The target is a cupin type-2 domain-containing protein.

Target sequence: MKARIVRPDPATAFPTAERCRILELWNGADDPALSIALATVAPGETTQSHRLRGVEERYLILHGQGLVSLGDEAPEPVGPGDLVLIPAGMAQRIANIGNGELAFYCICTPRFTPESYEMLEN

Starting nanobody, numbered sequentially along the chain: EVQLVESGGGLVQAGGSLRLFCAASGFTFSDFTMAWLRQAPGKRREWVADILVIDLTFYADSVKDRFTISRDNAKNTVSLQMNSLKPEDTAIYFCARVSFGGMGVGRDDDGGVDYWGQGTQVTVSS

Predicted structure:
Amino acid sequence: MKARIVRPDPATAFPTAERCRILELWNGADDPALSIALATVAPGETTQSHRLRGVEERYLILHGQGLVSLGDEAPEPVGPGDLVLIPAGMAQRIANIGNGELAFYCICTPRFTPESYEMLEN
Amino acid sequence: EVQLVESGGGLVQAGGSLRLFCAASGFTFSDFTMAWLRQAPGKRREWVADILVIDLTFYADSVKDRFTISRDNAKNTVSLQMNSLKPEDTAIYFCARVSFGGMGVGRDDDGGVDYWGQGTQVTVSS
């Protein structure tokens, strides 16, 4: 990896089926160790339950109020500055329980690939 | 009662500058991405710029390096500084509240805006 500044290109942002928007800041095959994405979730929306096979994920909450569900644990509220640690293969879901946007970084080790993603809801 | 009231539009010569303002009320302003969009005569509304709740800013290619979006959460205002104006910047400019995401809201007509104001006319003469 060479030293440089990556400035996100909004042309690459995309909505997901979970009614959130993803902007990948860093996710390339030449750095398989890690990926970083910015996620935003509209008020009242909830991401679909899913898991990442072989990928550990972290949510670093930047703004808003979320309710996170991990595995079989009771849901827990999260707010700015909180870090959610998600072991590989663990079911995960986050709801926006605030009146404004929920924004967080998704940090995956190793990097996220579509092959790792498994949806757990119909 | 979400209200967005734009001001600062007018007639300006090419190469000139204008600063648009948007006063927001009826919601917790700091909790939302805010955007500027514009609509030229006979054209679709296009996204110009947005500013996220975490103060990241994004710009359409046509205005990049000429326009600057900023927000003042203490005064509930979003502004658009427009420099080096061109006749093709002539349009009605709308302040908008983003319902989700930002980051180029309305770029592909995805419907991410839930409120906008009445607009302010900007006319750039040659």

All structures and binding effects described here are computed, not measured.

## Candidate 1

The starting nanobody, the first template, receives D31→N in CDR1 and G101→L and G104→L in CDR3. D31 hydrogen-bonds to target H63, rests against target G100 and pairs backbones with target E101. The two glycines only graze the target.

The candidate ranks far lower, and no reliable complex is predicted. The leucines may crowd the CDR3 loop, but their effect cannot be separated from the loss of charge at position 31.

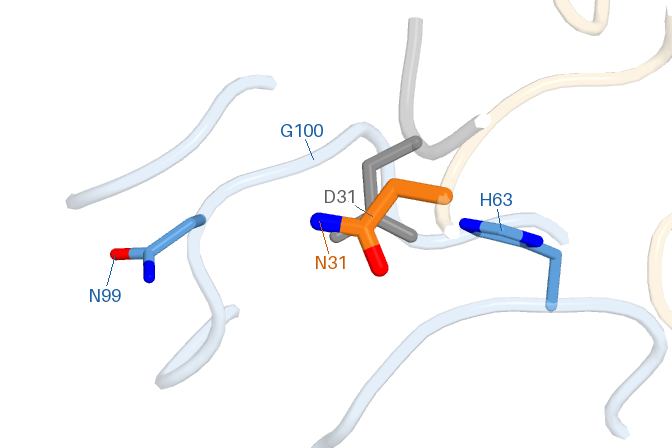
D31→N near target H63, N99 and G100, with the old side chain gray, the new one orange and target residues blue. Dashes in these pictures mark polar contacts in a single prediction; only those that persist from model to model count as bonds in the text.

## Candidate 2

F32→T shrinks a CDR1 residue lying against target G100. F58→Y adds a hydroxyl to a CDR2 ring that sits on target P10 and L23.

Computed binding goes down, and the nanobody's placement becomes uncertain. Threonine may cover too little surface, or the tyrosine hydroxyl may be ill suited to a nonpolar patch.

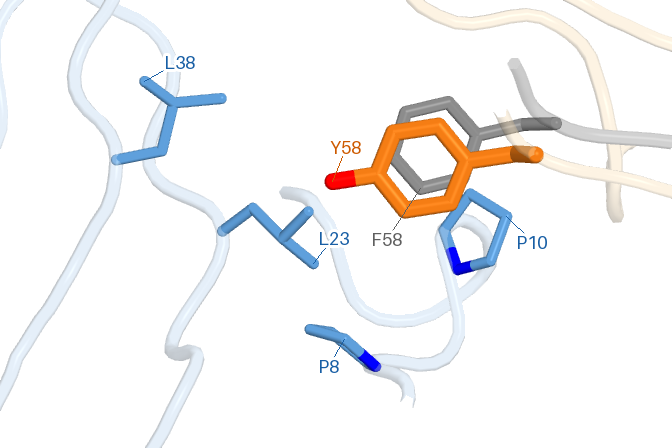
F58→Y beside target P8, P10, L23 and L38.

## Candidate 3

T33→R replaces a CDR1 residue that hydrogen-bonds to target E101, while I54→M alters the CDR2 contact with target L38 and L62.

This pair ranks far below the template and yields no dependable binding geometry. Although arginine complements glutamate in charge, it may be too long here, and flexible methionine may fit the leucines less well than branched isoleucine.

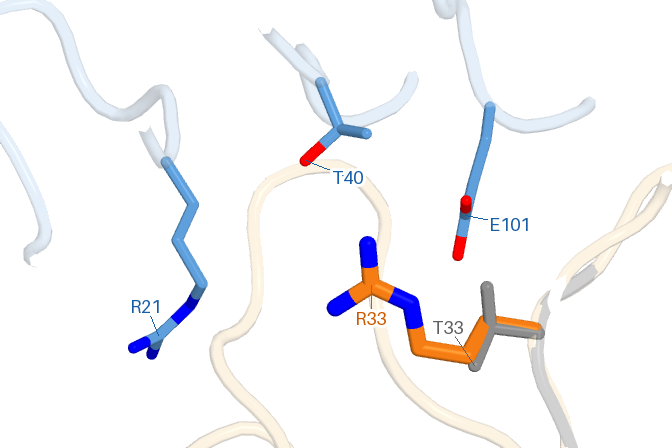
T33→R overlaid on the template's pose, with target R21, T40 and E101.

## Candidate 4

Both S99→R and G111→E lie in CDR3. S99 brushes target A42 and P43, and G111 has no lasting contact.

Computed binding goes up, and this candidate becomes the template. R99 lies against target A42 and forms a salt bridge with target E45, although binder T33 loses its backbone hydrogen bond to target E101. Since E111 finds no steady partner, the likelier source of the gain is arginine's reach to a negative charge.

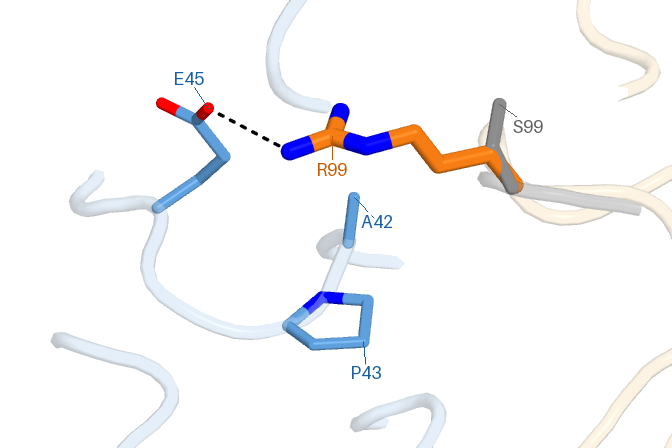
S99→R with target A42, P43 and E45.

## Candidate 5

G101→H and V105→F put rings into CDR3. In the new template, G101 lightly touches target T40 and E101, and V105 skims target R21.

The result ranks far lower. With no trustworthy complex to inspect, one possible explanation is that these light contacts leave little room for larger side chains.

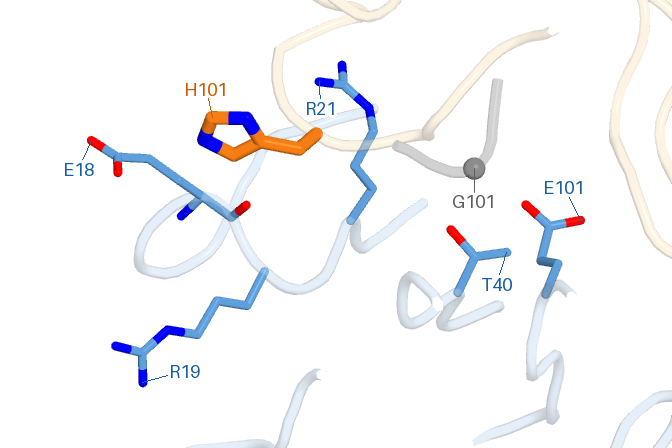
G101→H overlaid on the template's pose, near target R19, R21, T40 and E101.

## Candidate 6

T33→N exchanges one polar residue for another at the hydrogen bond to target E101. I54→L moves a branch in the side chain that meets target L38 and L62.

Computed binding drops steeply, and the nanobody cannot be placed with confidence. Both original residues branch at the β-carbon and neither replacement does, so shape may matter as much as chemical class at one or both sites.

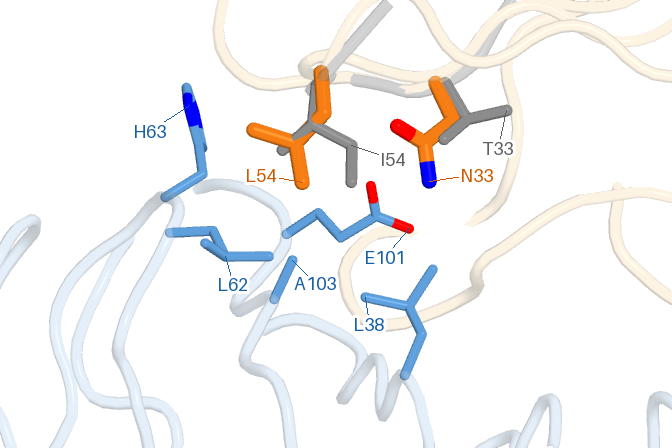
I54→L and T33→N overlaid on the template's pose, with target L38, L62, H63 and E101.

## Candidate 7

Here T33→N accompanies F58→V and R107→M. T33 bonds to target E101, F58 covers target P8, P10 and L23, and R107 in CDR3 just reaches target A11.

The candidate ranks far lower, with no well-defined complex. Valine probably cannot span the patch that the ring covers, though asparagine at 33, shared with candidate 6, is also suspect.

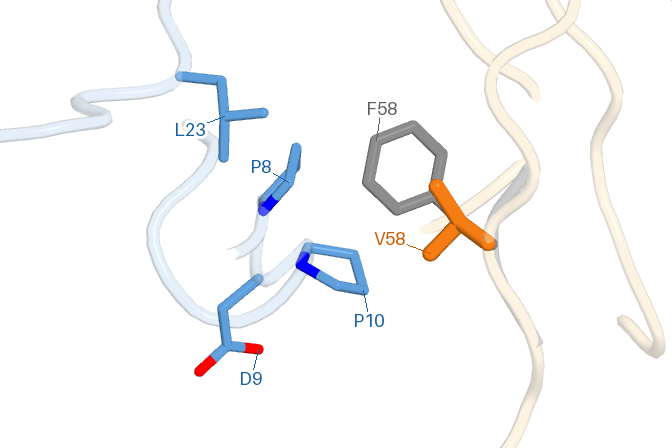
F58→V overlaid on the template's pose, beside target P8, D9, P10 and L23.

## Candidate 8

I54→M is paired with G101→Y, changing the contact with target L38 and L62 and the glycine next to target T40 and E101.

Computed binding falls sharply, and the docking is unresolved. Either a poorer hydrophobic fit at 54 or added bulk at 101 could be responsible.

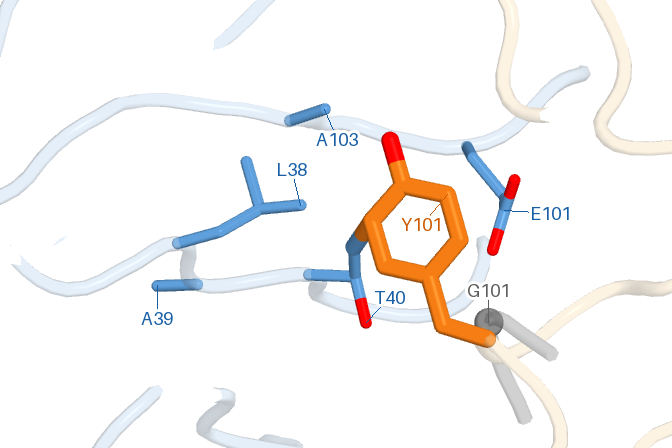
G101→Y among target L38, T40, E101 and A103.

## Candidate 9

G101→F places another ring at the glycine bordering target T40 and E101. D108→G removes a CDR3 side chain that has no stable target contact.

The candidate ranks lower. F101 settles against target A13 and L23, and its backbone hydrogen-bonds to target R21, but binder M103 loses its hold on target L23 and L38. The ring appears to compete with the methionine, making new contacts at the expense of existing ones.

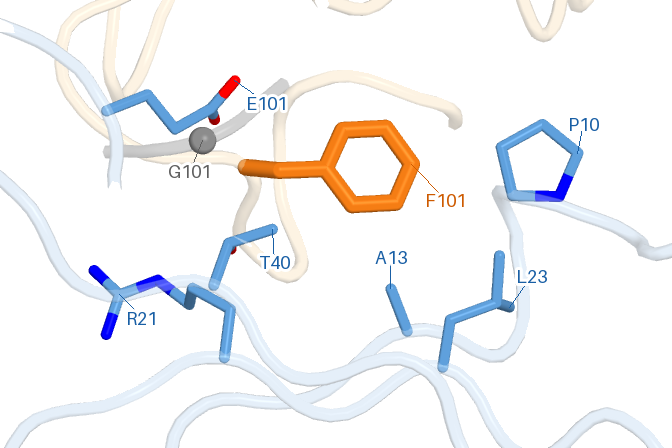
G101→F with target A13, R21, L23, T40 and E101.

## Candidate 10

I54→F, M103→F and G104→L all add hydrophobic bulk. I54 meets target L38 and L62, M103 lies across target R21, L23, L38 and T40, and G104 grazes target P10.

Computed binding goes far down, and no credible arrangement emerges. Rigid rings may not fit where isoleucine and methionine meet the target's strands, although no single mutation can be blamed.

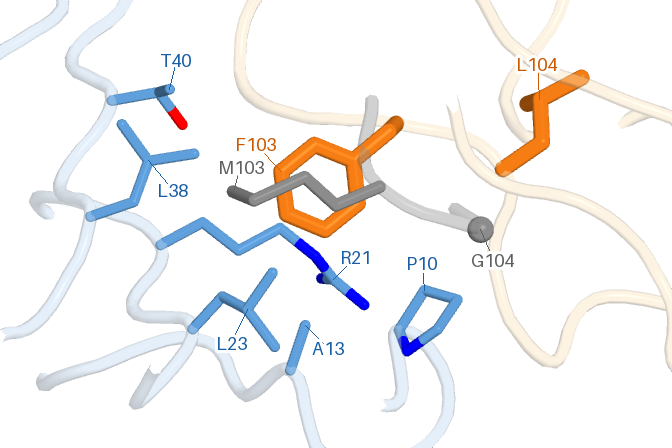
M103→F and G104→L near target P10, R21, L23, L38 and T40.

## Candidate 11

D31→N and D108→S each remove a negative charge. D31 hydrogen-bonds to target H63 and contacts target G100 and E101, whereas D108 has no regular partner on the target.

This candidate ranks far lower. N31 keeps the contact with target G100 and the backbone bond to target E101 but loses the bond to H63, and binder F32 slips off target G100. The carboxylate is probably a better partner for the histidine than a neutral amide is.

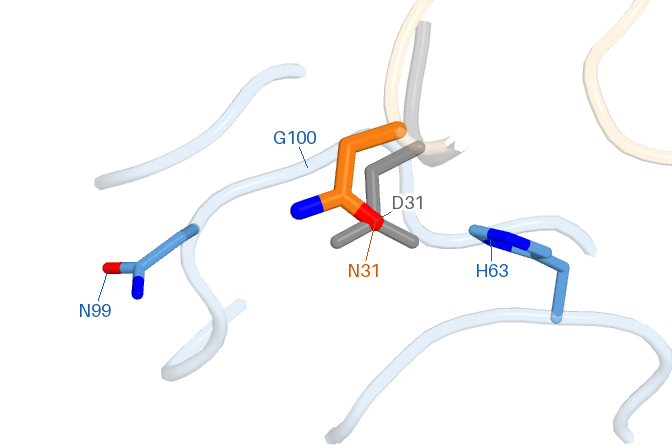
D31→N beside target H63, N99 and G100.

## Candidate 12

F32→R, V53→I and G102→H span all three CDRs. F32 rests on target G100, V53 lies against target H63 and E101, and the G102 backbone hydrogen-bonds to target R21.

Computed binding goes down. I53 retains valine's contacts, but R32 has no steady partner and H102 only brushes target R21. Binder F100 gains contacts with target P43, G100 and E101, while binder D31 and T33 lose their hydrogen bonds to E101. The added packing apparently does not repay these losses.

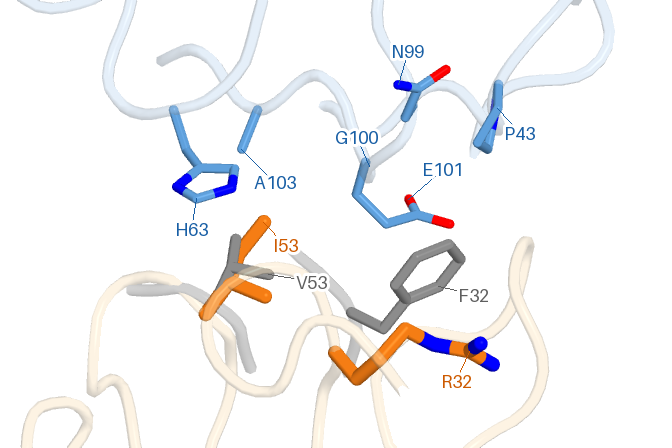
V53→I and F32→R with target P43, H63, G100 and E101.

## Candidate 13

The mutations are S30→G, D31→R and G101→I. S30 in CDR1 skims target H63, D31 bonds to that histidine and to target E101, and G101 lightly touches target T40 and E101.

The combination ranks far lower and has no reliable placement. Charge reversal at 31 is a plausible cause, given candidate 11, but isoleucine at 101 may also distort CDR3.

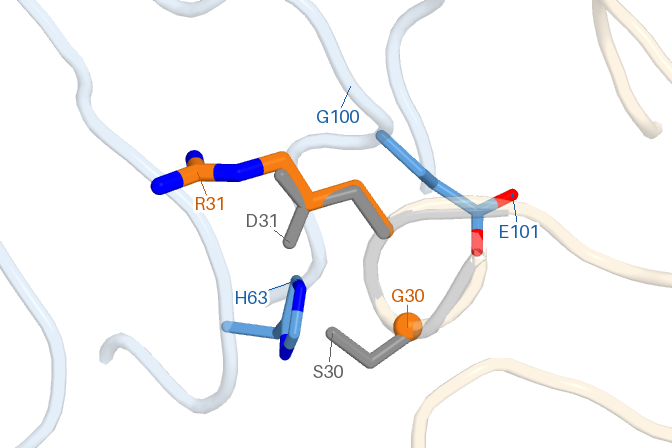
D31→R and S30→G overlaid on the template's pose, with target H63, G100 and E101.

## Candidate 14

V105→K, R107→P and D108→S alter one stretch of CDR3. V105 and R107 have only glancing contacts, with target R21 and A11 respectively, and D108 has none that persists.

The candidate ranks higher and takes over as the template. K105 brushes target P10, A11 and R21, P107 and S108 make no steady contact, and binder M103 now also reaches target A13. Proline may steady the loop in a shape that seats the methionine better, but the three mutations are not tested separately. The presence of D108→S here also points to D31→N as the main liability in candidate 11.

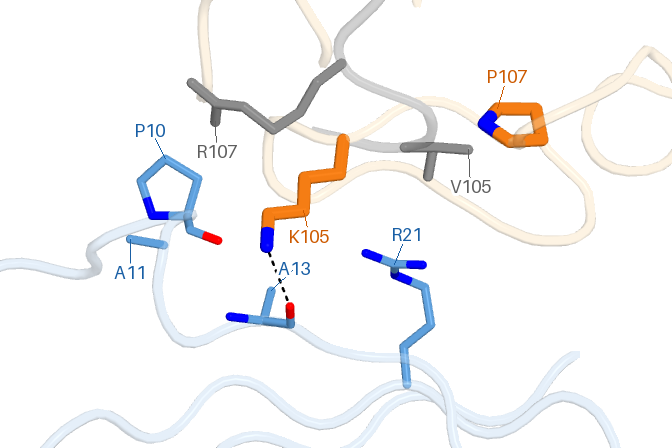
V105→K and R107→P near target P10, A11, A13 and R21.

## Candidate 15

The new template receives D31→N and K105→P. D31 hydrogen-bonds to target H63 and E101, and K105 grazes target P10, A11 and R21.

Computed binding goes down markedly. N31 touches target G100 and keeps the backbone bond to target E101, but again loses the bond to H63. Binder F32, R99 and M103 also lose their packing against target G100, A42 and A13, respectively. The pattern supports a need for aspartate at 31, though proline may add its own strain.

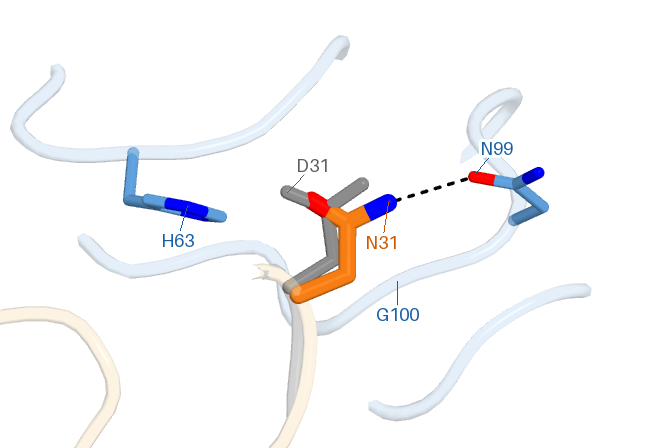
D31→N with target H63, N99 and G100.

## Candidate 16

F100→D and G101→W change adjacent CDR3 residues. In this template F100 sits on target P15 and C20, and G101 just touches target R21.

The candidate ranks far lower. D100 forms a salt bridge with target R21 and W101 lies on target A13 and L23, but the nanobody shifts and its M103 loses target A13, L38 and T40. As in candidate 9, a ring at 101 seems to displace the methionine, and removing the F100 ring may add to the cost.

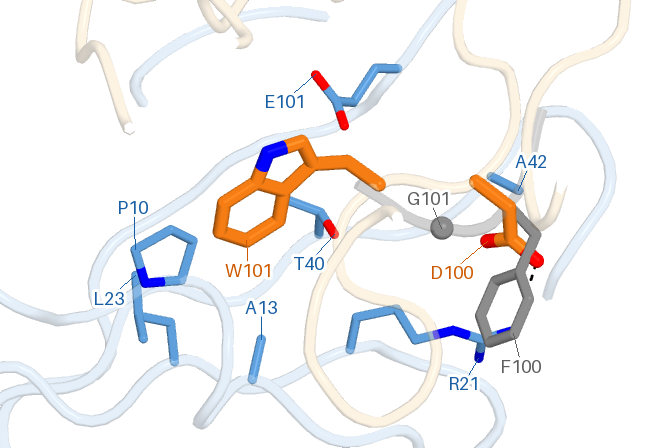
F100→D and G101→W among target A13, R21, L23, T40 and A42.

## Candidate 17

S30→R enlarges a residue whose backbone now hydrogen-bonds to target H63. R99→N shortens one that rests on target A42, bonds to the backbone of target P43 and pairs with target E45.

Computed binding falls far below the template's. R30 only skims target H63, and N99 makes marginal contact with target R19, A42 and P43. Asparagine lacks arginine's length and charge, which probably explains part of the loss, although the hydrogen bond at 30 disappears too.

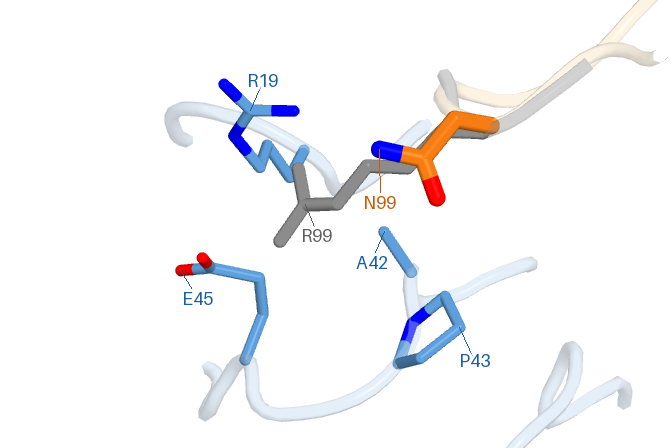
R99→N beside target R19, A42, P43 and E45.

## What the predictions favor

Candidate 14 is the best design, carrying S99→R, V105→K, R107→P, D108→S and G111→E. It ranks far higher than the starting nanobody, and its interface is predicted with moderate confidence.

Final sequence: EVQLVESGGGLVQAGGSLRLFCAASGFTFSDFTMAWLRQAPGKRREWVADILVIDLTFYADSVKDRFTISRDNAKNTVSLQMNSLKPEDTAIYFCARVRFGGMGKGPSDDEGVDYWGQGTQVTVSS

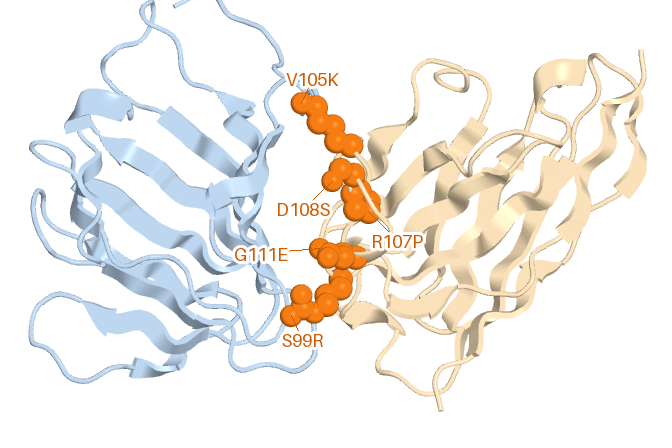
The final complex, with the target pale blue, the nanobody pale orange and side chains that differ from the start as orange spheres.

The predictions favor two polar anchors on the binder. In CDR1, aspartate at 31 and threonine at 33 hydrogen-bond to target H63 and E101, supported by the S30 backbone and by F32 against target G100. In CDR3, a long, positive arginine at 99 reaches target A42, P43 and E45.

They also favor closely fitted hydrophobic side chains. In CDR2, V53 meets target H63 and E101, I54 meets target L38 and L62, L56 touches target P8, and F58 covers target P8, P10 and L23. In CDR3, F100 rests on target P15 and C20, while flexible M103 spreads across target A13, R21, L23, L38 and T40. The best room for variation appears to be at binder positions 105, 107, 108 and 111, which touch the target little if at all.

Because every candidate combines mutations, the evidence on single positions is indirect. It argues against removing the charge at binder position 31 or 99, reshaping the side chains at 33, 54 or 58 even conservatively, and replacing the glycines at 101, 102 and 104 with bulky residues. The predictions favor added contacts that leave the polar anchors and M103 in place.